# Reshaping a minibinder for TsaE

Target, the tRNA threonylcarbamoyladenosine biosynthesis protein TsaE from the Terrabacteria group: MYKERIVNNVEDMNDFAQQLSTHVFPGFVLCLEGDLGAGKTTLTKYLGKAIGIDDMINSPTFTIMKIYEGKLPLYHMDVYRLNGIGADYDLEDYIYRDGLCVIEWYKHIIDSLPEDRLVIEIEIQGPTKRLLKMEGHGTYEAIVEALSN

Starting binder, 93 residues: LSELSEEEKRERRLEGTESIRRGLQKADDKVDAIYEAGENPTEEQLQEIFEEGLEDLEKRFEKSDIEESLFQKFVDFMEEKLEEAKEEARESQ

This is the structural model for those sequences.
């Protein structure tokens, strides 16, 4: 299932994240793609807040993964600079756990990901405007349709 | 001696690596606090955060069941990220 959605500003992105949060389940895999500044971390912040996380969610400095506690555990991975050091040794164990896994730059670890996942590519369309390109298979198909309005 | 199932072995290893990752996250939160104050971290601040973080990681490793070689991979990664962050700090000066 492939669908698109336009978000015009940060309020629309927050509304999208609120809707997405009603569909998350233990073991949910969300894969985010887009250029720097597209809104991957912004979407992750709003999604985290929607599931009860009050912590600051930022791009990491010393790690590729941060763990947050909300209605579900949130495993936030940013694998942009993952390059052969083995700091990724346990990532599959989190991907397949009973939490919400959000992976920025997911293509770097695509061979470790389940086939059933939600993929959102965020395309810049203007200073505040984004096009959300959503793809999901299996259990995620109905979710993609619901999120497309 | 007792034989752990593959699931039990995986869970014990995850306890160790999760403890290490929470230590790394704790160090990251200190960097985030500088940005939240409206500042950019200096090389000296980054070095201090790294050194304190490494001491904490060593304590977490000592309490864990993970191999030293795996622990060293986390430390090597943290060292690489320290140097990247210092370069960014120099460029913003």
């Amino acid at each position: 299932m492939y669908k698109e959605r336009i978000v015009n500003n940060v309020e629309d992105m927050n509304d999208f994240a609120q809707q997405l949060s009603t569909h998350v389940f233990p073991g949910f895999v969300l894969c985010l793609e887009g250029d720097l500044g597209a809104g991957k971390t912004t979407l992750t912040k709003y999604l985290g807040k929607a599931i009860g996380i009050d912590d600051m969610i930022n791009s990491p400095t010393f790690t590729i993964m941060k763990i947050y506690e909300g209605k579900l555990p949130l495993y936030h991975m940013d694998v942009y600079r993952l390059n052969g050091i083995g700091a990724d040794y346990d990532l599959e164990d989190y991907i397949y756990r009973d939490g919400l896994c959000v992976i920025e730059w997911y293509k770097h670890i695509i061979d470790s990901l389940p086939e059933d996942r939600l993929v959102i590519e965020i395309e810049i369309q203007g200073p505040t405007k984004r096009l959300l390109k959503m793809e999901g298979h299996g259990t995620y198909e109905a979710i993609v349709e619901a999120l497309s309005n | 001696l007792s034989e752990l199932s593959e699931e039990e072995k995986r869970e014990r290893r995850l306890e160790g690596t999760e403890s290490i990752r929470r230590g790394l996250q704790k160090a990251d939160d200190k960097v985030d606090a500088i940005y939240e104050a409206g500042e950019n971290p200096t090389e000296e601040q980054l070095q201090e955060i790294f050194e304190e973080g490494l001491e904490d990681l060593e304590k977490r490793f000592e309490k864990s069941d993970i191999e030293e070689s795996l622990f060293q991979k986390f430390v090597d990664f943290m060292e690489e990220k320290l140097e990247e962050a210092k370069e960014e700090a120099r460029e913003s000066q």

The site spans a target loop bearing Phe62, a strand from Met65 to Glu69, and a partly helical stretch from Asp88 to Arg97. Binder helix 1 runs across all three, while helices 2 and 3 help surround target Phe62.

All structures and binding outcomes here are computed, and none is measured in a laboratory. Each mutant is compared with the template, meaning the best design so far.

## Mutant 1: R21M

Problem: How does R21M compare with the template in affinity?

Solution: It is predicted to fall short. In helix 1, Arg21 forms a salt bridge with target Asp90 and a hydrogen bond to the Ala87 backbone. Methionine rests against target Met65 and Tyr94 but makes neither bond, suggesting that hydrophobic contact alone is insufficient.

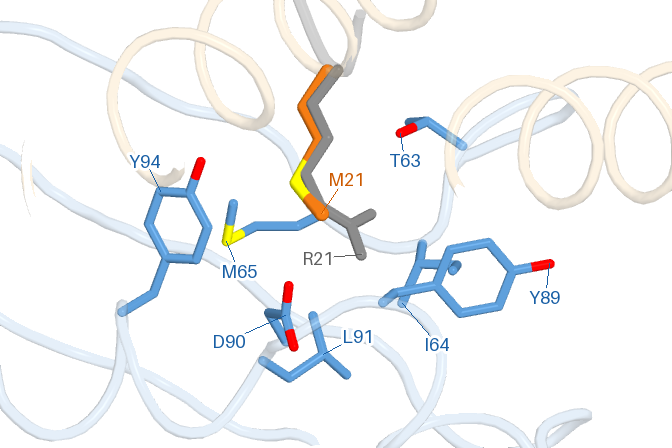
R21M, with the old side chain gray, the new one orange and target residues, including Met65, Asp90 and Tyr94, blue. Dashes in these pictures mark polar contacts in a single prediction; some don't hold up in repeat predictions, and the text doesn't count them.

## Mutant 2: D29V

Problem: Would D29V make the binder better?

Solution: Probably not; predicted binding looks unchanged. Helix 1 loses a salt bridge to target Lys66, perhaps cheaply, since binder Asp28 and Asp32 also pair with that lysine.

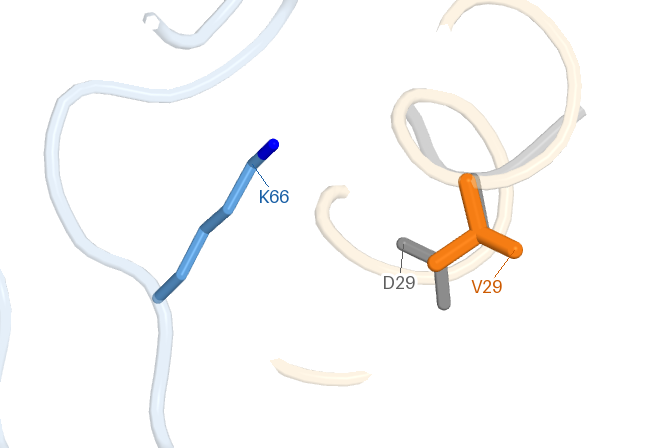
D29V beside target Lys66.

## Mutant 3: D76S

Problem: What is the predicted effect of D76S on binding?

Solution: Negative. Asp76 in helix 3 only grazes target Ile85, and serine finds no lasting partner. Binder Thr17 also loses its hydrogen bond to target Asp90, but the local contacts leave the decline unexplained.

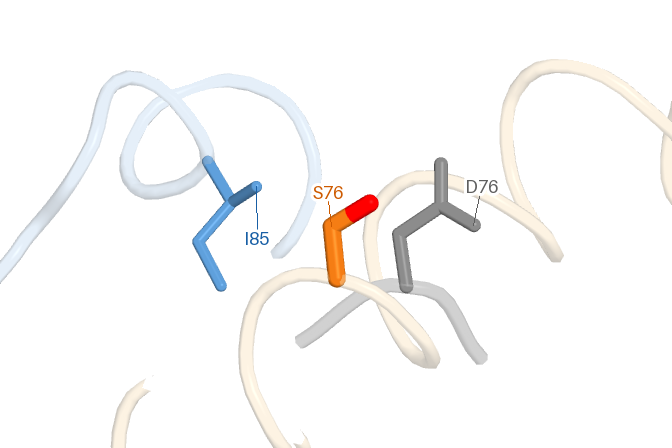
D76S near target Ile85.

## Mutant 4: Q25N

Problem: How does Q25N measure up to the template?

Solution: Its predicted affinity is lower. Both amides link helix 1 to the backbone of target Ile67, but the shorter asparagine stops packing against that residue. Reach appears to matter.

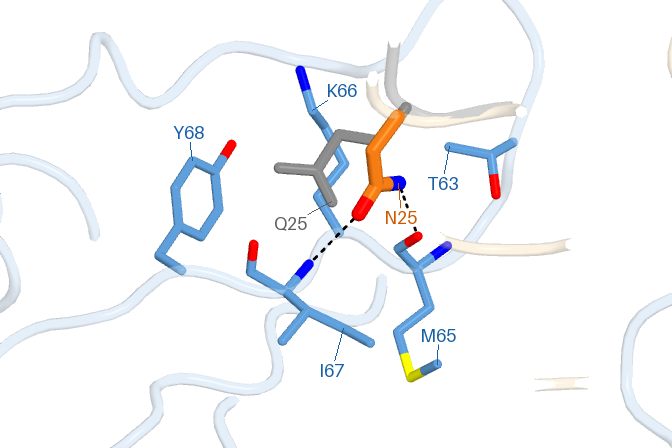
Q25N with target Lys66 and Ile67.

## Mutant 5: D29L

Problem: Would D29L improve the binder?

Solution: Probably not; modelled binding is similar. Leucine gives up the salt bridge to target Lys66 and merely brushes Met56, again suggesting that this charge is dispensable.

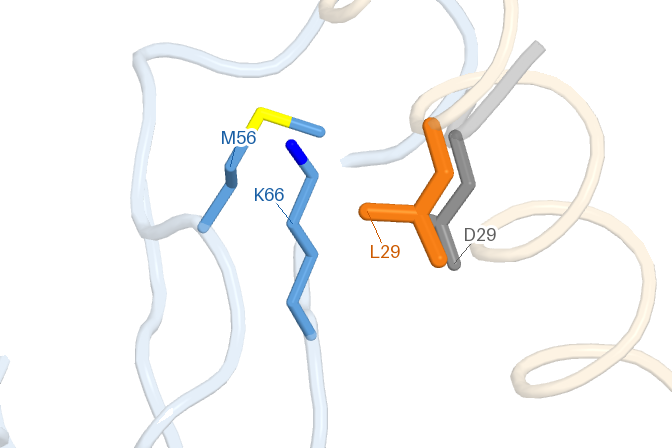
D29L with target Met56 and Lys66.

## Mutant 6: D28T

Problem: What does D28T do to predicted binding?

Solution: The effect is strongly negative. Asp28 in helix 1 hydrogen-bonds to the backbone of target Thr61 and Phe62 and pairs with Lys66. Neutral threonine touches target Phe62 and Thr63 but makes none of those bonds, probably leaving the loop poorly anchored.

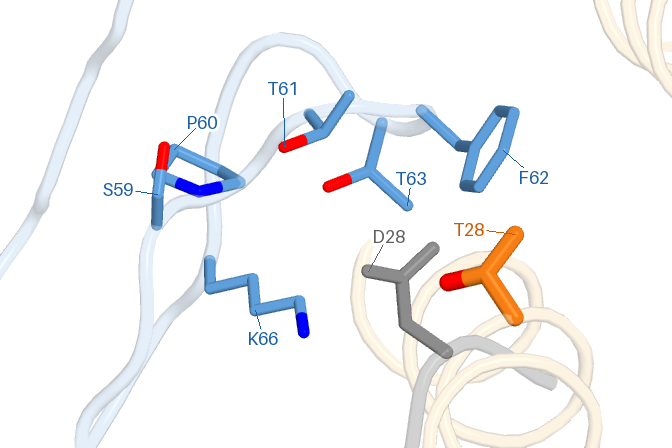
D28T with target Thr61, Phe62, Thr63 and Lys66.

## Mutant 7: M78V

Problem: Where does M78V stand against the template?

Solution: It falls short in computed affinity. Both helix 3 side chains contact target Phe62. Branched valine may fit less comfortably, though contacts also shift elsewhere and the cause is unclear.

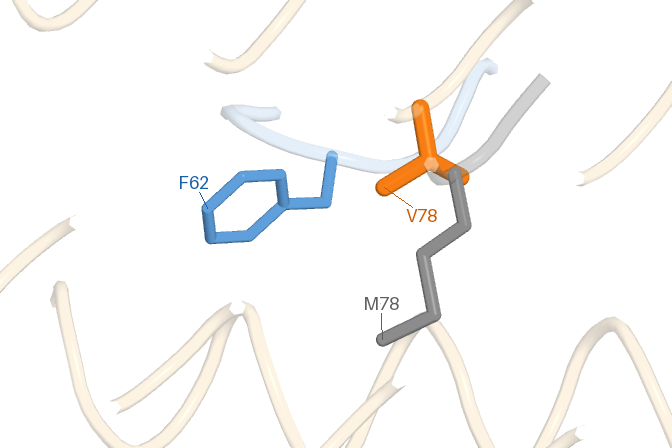
M78V beside target Phe62.

## Mutant 8: E36F

Problem: Would E36F make a better binder?

Solution: Probably not; predicted binding looks worse. This helix 1 position contacts target Met56 either way, so the ring gains no partner. The cost may lie farther off, where binder Glu18 loses its salt bridge to target Arg97.

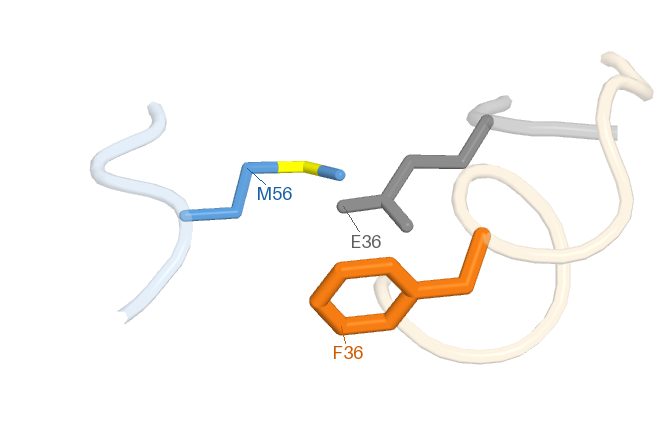
E36F beside target Met56.

## Mutant 9: L24Q

Problem: What is the predicted effect of L24Q?

Solution: Positive. Like leucine, glutamine packs from helix 1 against target Thr63, but it adds a hydrogen bond, which probably suits this polar neighbour better. The swap enters the template.

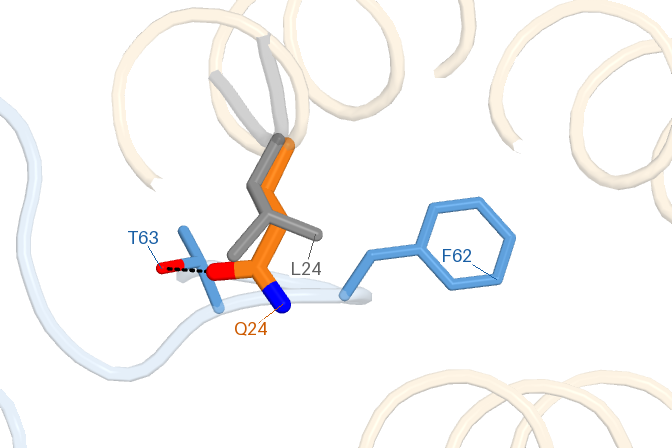
L24Q with target Phe62 and Thr63.

## Mutant 10: E84Y

Problem: How does E84Y compare with the template?

Solution: It is expected to bind less well. Glu84 in helix 3 only skims target Arg81 in this template, whereas tyrosine lies against it. Losing a negative charge near arginine, along with some helix 1 packing, may outweigh that gain.

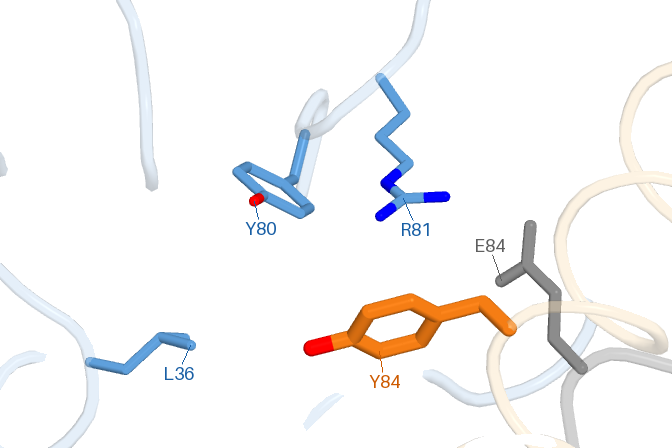
E84Y with target Leu36, Tyr80 and Arg81.

## Mutant 11: R21Y

Problem: Would R21Y make the binder better?

Solution: Probably, yes; predicted binding improves. The salt bridge to target Asp90 goes, but the ring settles against target Met65 and Tyr94, and a backbone hydrogen bond to Tyr89 replaces the one to Ala87. Methionine offers similar packing without a bond, so the combination likely matters. The swap is kept.

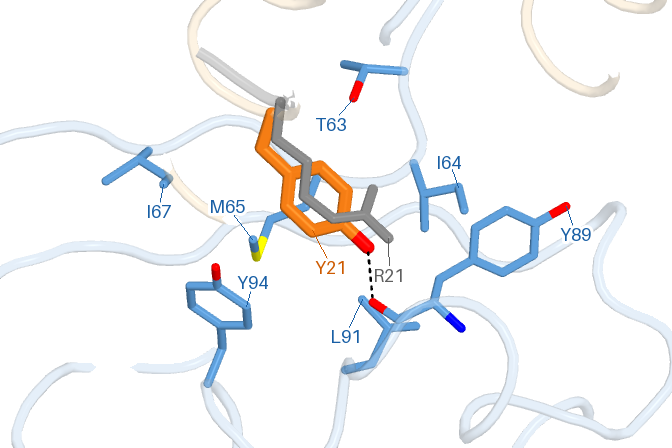
R21Y with target Met65, Tyr89 and Tyr94.

## Mutant 12: K81G

Problem: What is the modelled effect of K81G on binding?

Solution: Positive. Lys81 in helix 3 leans on target Thr61 and Phe62, while glycine hardly reaches the target. The freed space may let the loop seat better: binder Gln24 and Asp28 gain hydrogen bonds to the backbone of target Phe62 and Thr63, respectively, and binder Ile49 reaches Phe62. Asp28 does lose its salt bridge to target Lys66. The swap is carried forward.

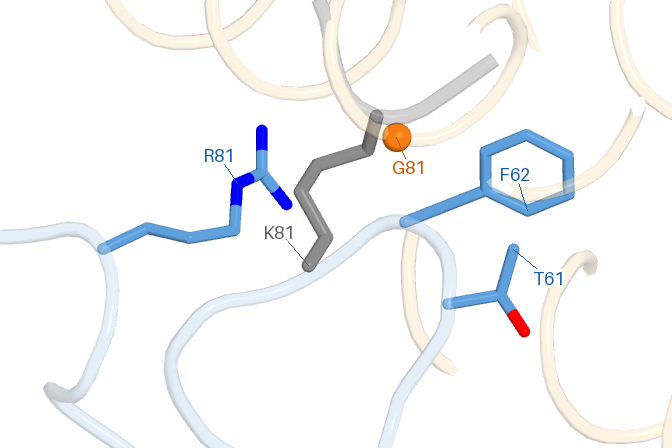
K81G with target Thr61, Phe62 and Arg81.

## Mutant 13: M78S

Problem: How does the affinity of M78S compare with the template's?

Solution: The predictions match closely. Serine keeps contact with target Phe62 and hydrogen-bonds to its backbone, which valine does not. That may offset the smaller size, though the templates also differ. Met78 stays.

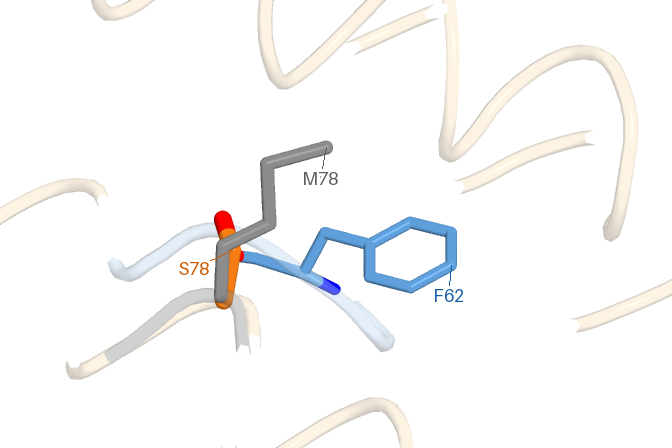
M78S beside target Phe62.

## Mutant 14: E80D

Problem: Would E80D improve the binder?

Solution: Probably not; computed binding looks unchanged. The shorter acid in helix 3 loses the salt bridge to target Arg81, perhaps tolerably because binder Glu84 supplies another.

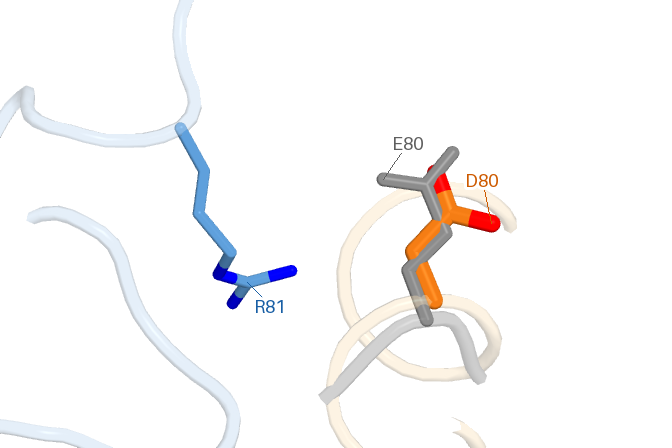
E80D near target Arg81.

## Mutant 15: E6P

Problem: What is the predicted effect of E6P?

Solution: Neutral. Neither residue holds a contact with the target, and the position lies near the start of helix 1, where proline is often tolerated.

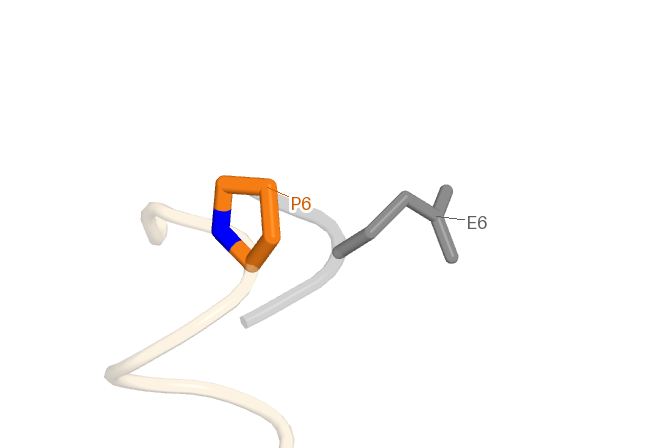
E6P, with no target residue close enough to draw.

## Mutant 16: E84D

Problem: How does E84D fare against the template?

Solution: Predicted affinity is about equal. Glu84 forms a salt bridge with target Arg81 in this template, and aspartate scarcely reaches it. Unlike tyrosine, it keeps a negative charge nearby, which may suffice alongside binder Glu80.

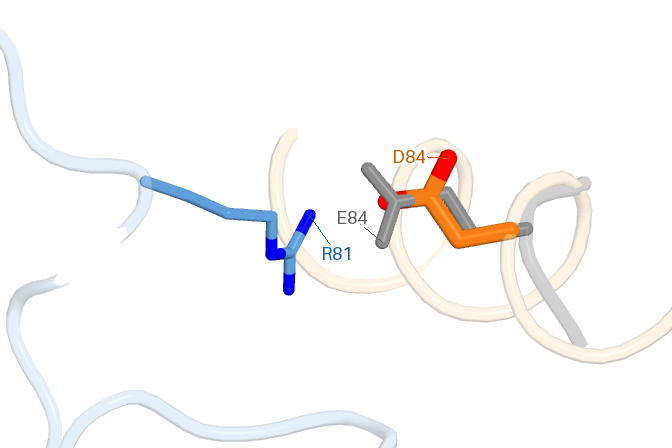
E84D near target Arg81.

## Mutant 17: D28T

Problem: Would D28T improve the present template?

Solution: Probably not; predicted binding looks unchanged. Of Asp28's hydrogen bonds to the backbone of target Thr61, Phe62 and Thr63, threonine retains the one to Phe62. In the starting binder the same swap retains none and costs heavily. Binder Gln24 and Gly81 may now help seat the loop, but no mutant isolates the cause. Asp28 stays.

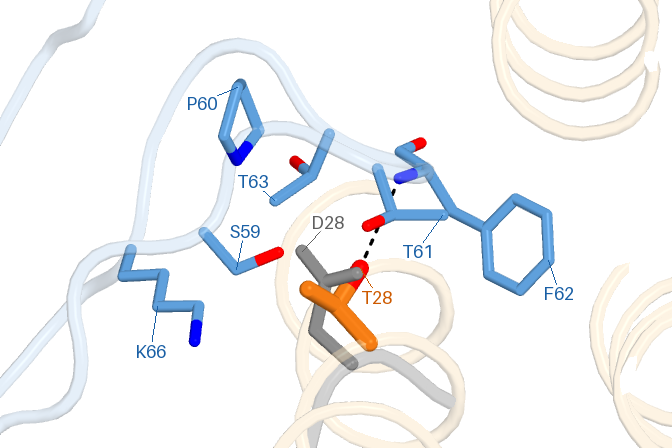
D28T with target Ser59, Phe62 and Lys66.

## The resulting design

Mutant 12, carrying L24Q, R21Y and K81G, is the best overall. It is predicted to bind far better than the start, and its interface is modelled with confidence.

Final sequence: LSELSEEEKRERRLEGTESIYRGQQKADDKVDAIYEAGENPTEEQLQEIFEEGLEDLEKRFEKSDIEESLFQKFVDFMEEGLEEAKEEARESQ

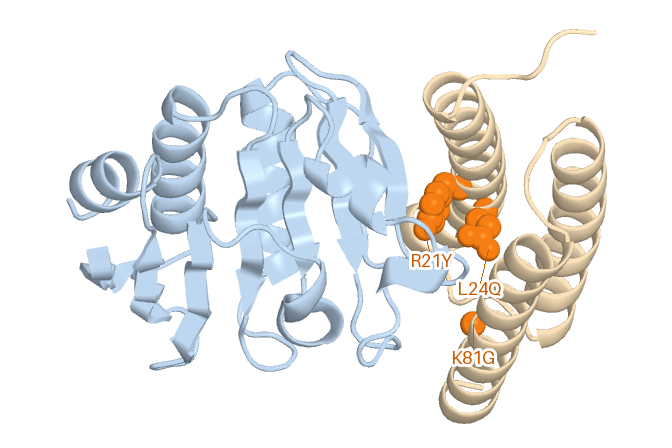
The final complex, with the target pale blue, the binder pale orange and the changed side chains as orange spheres.

## What TsaE wants from a binder

The predictions favor a hydrophobic pocket around target Phe62, formed by binder Ala27, Val31, Ile49, Phe50, Phe77, Met78 and Leu82. Beside it, they favor hydrogen bonds to the target loop from Gln24 and Asp28, with glycine at binder position 81 apparently making room.

Along helix 1, they favor side chains that both pack and hydrogen-bond: tyrosine at 21 against target Met65 and Tyr94, and glutamine at 25 against target Ile67. Binder positions 6 and 29 tolerate the swaps tried, and either acid facing target Arg81 can be shortened on its own.

The models argue against methionine at binder position 21, asparagine at 25, serine at 76, valine at 78, and the aromatics tried at 36 and 84. Threonine at 28 is costly in one template and neutral in another, so a swap deserves rechecking once its neighbours change.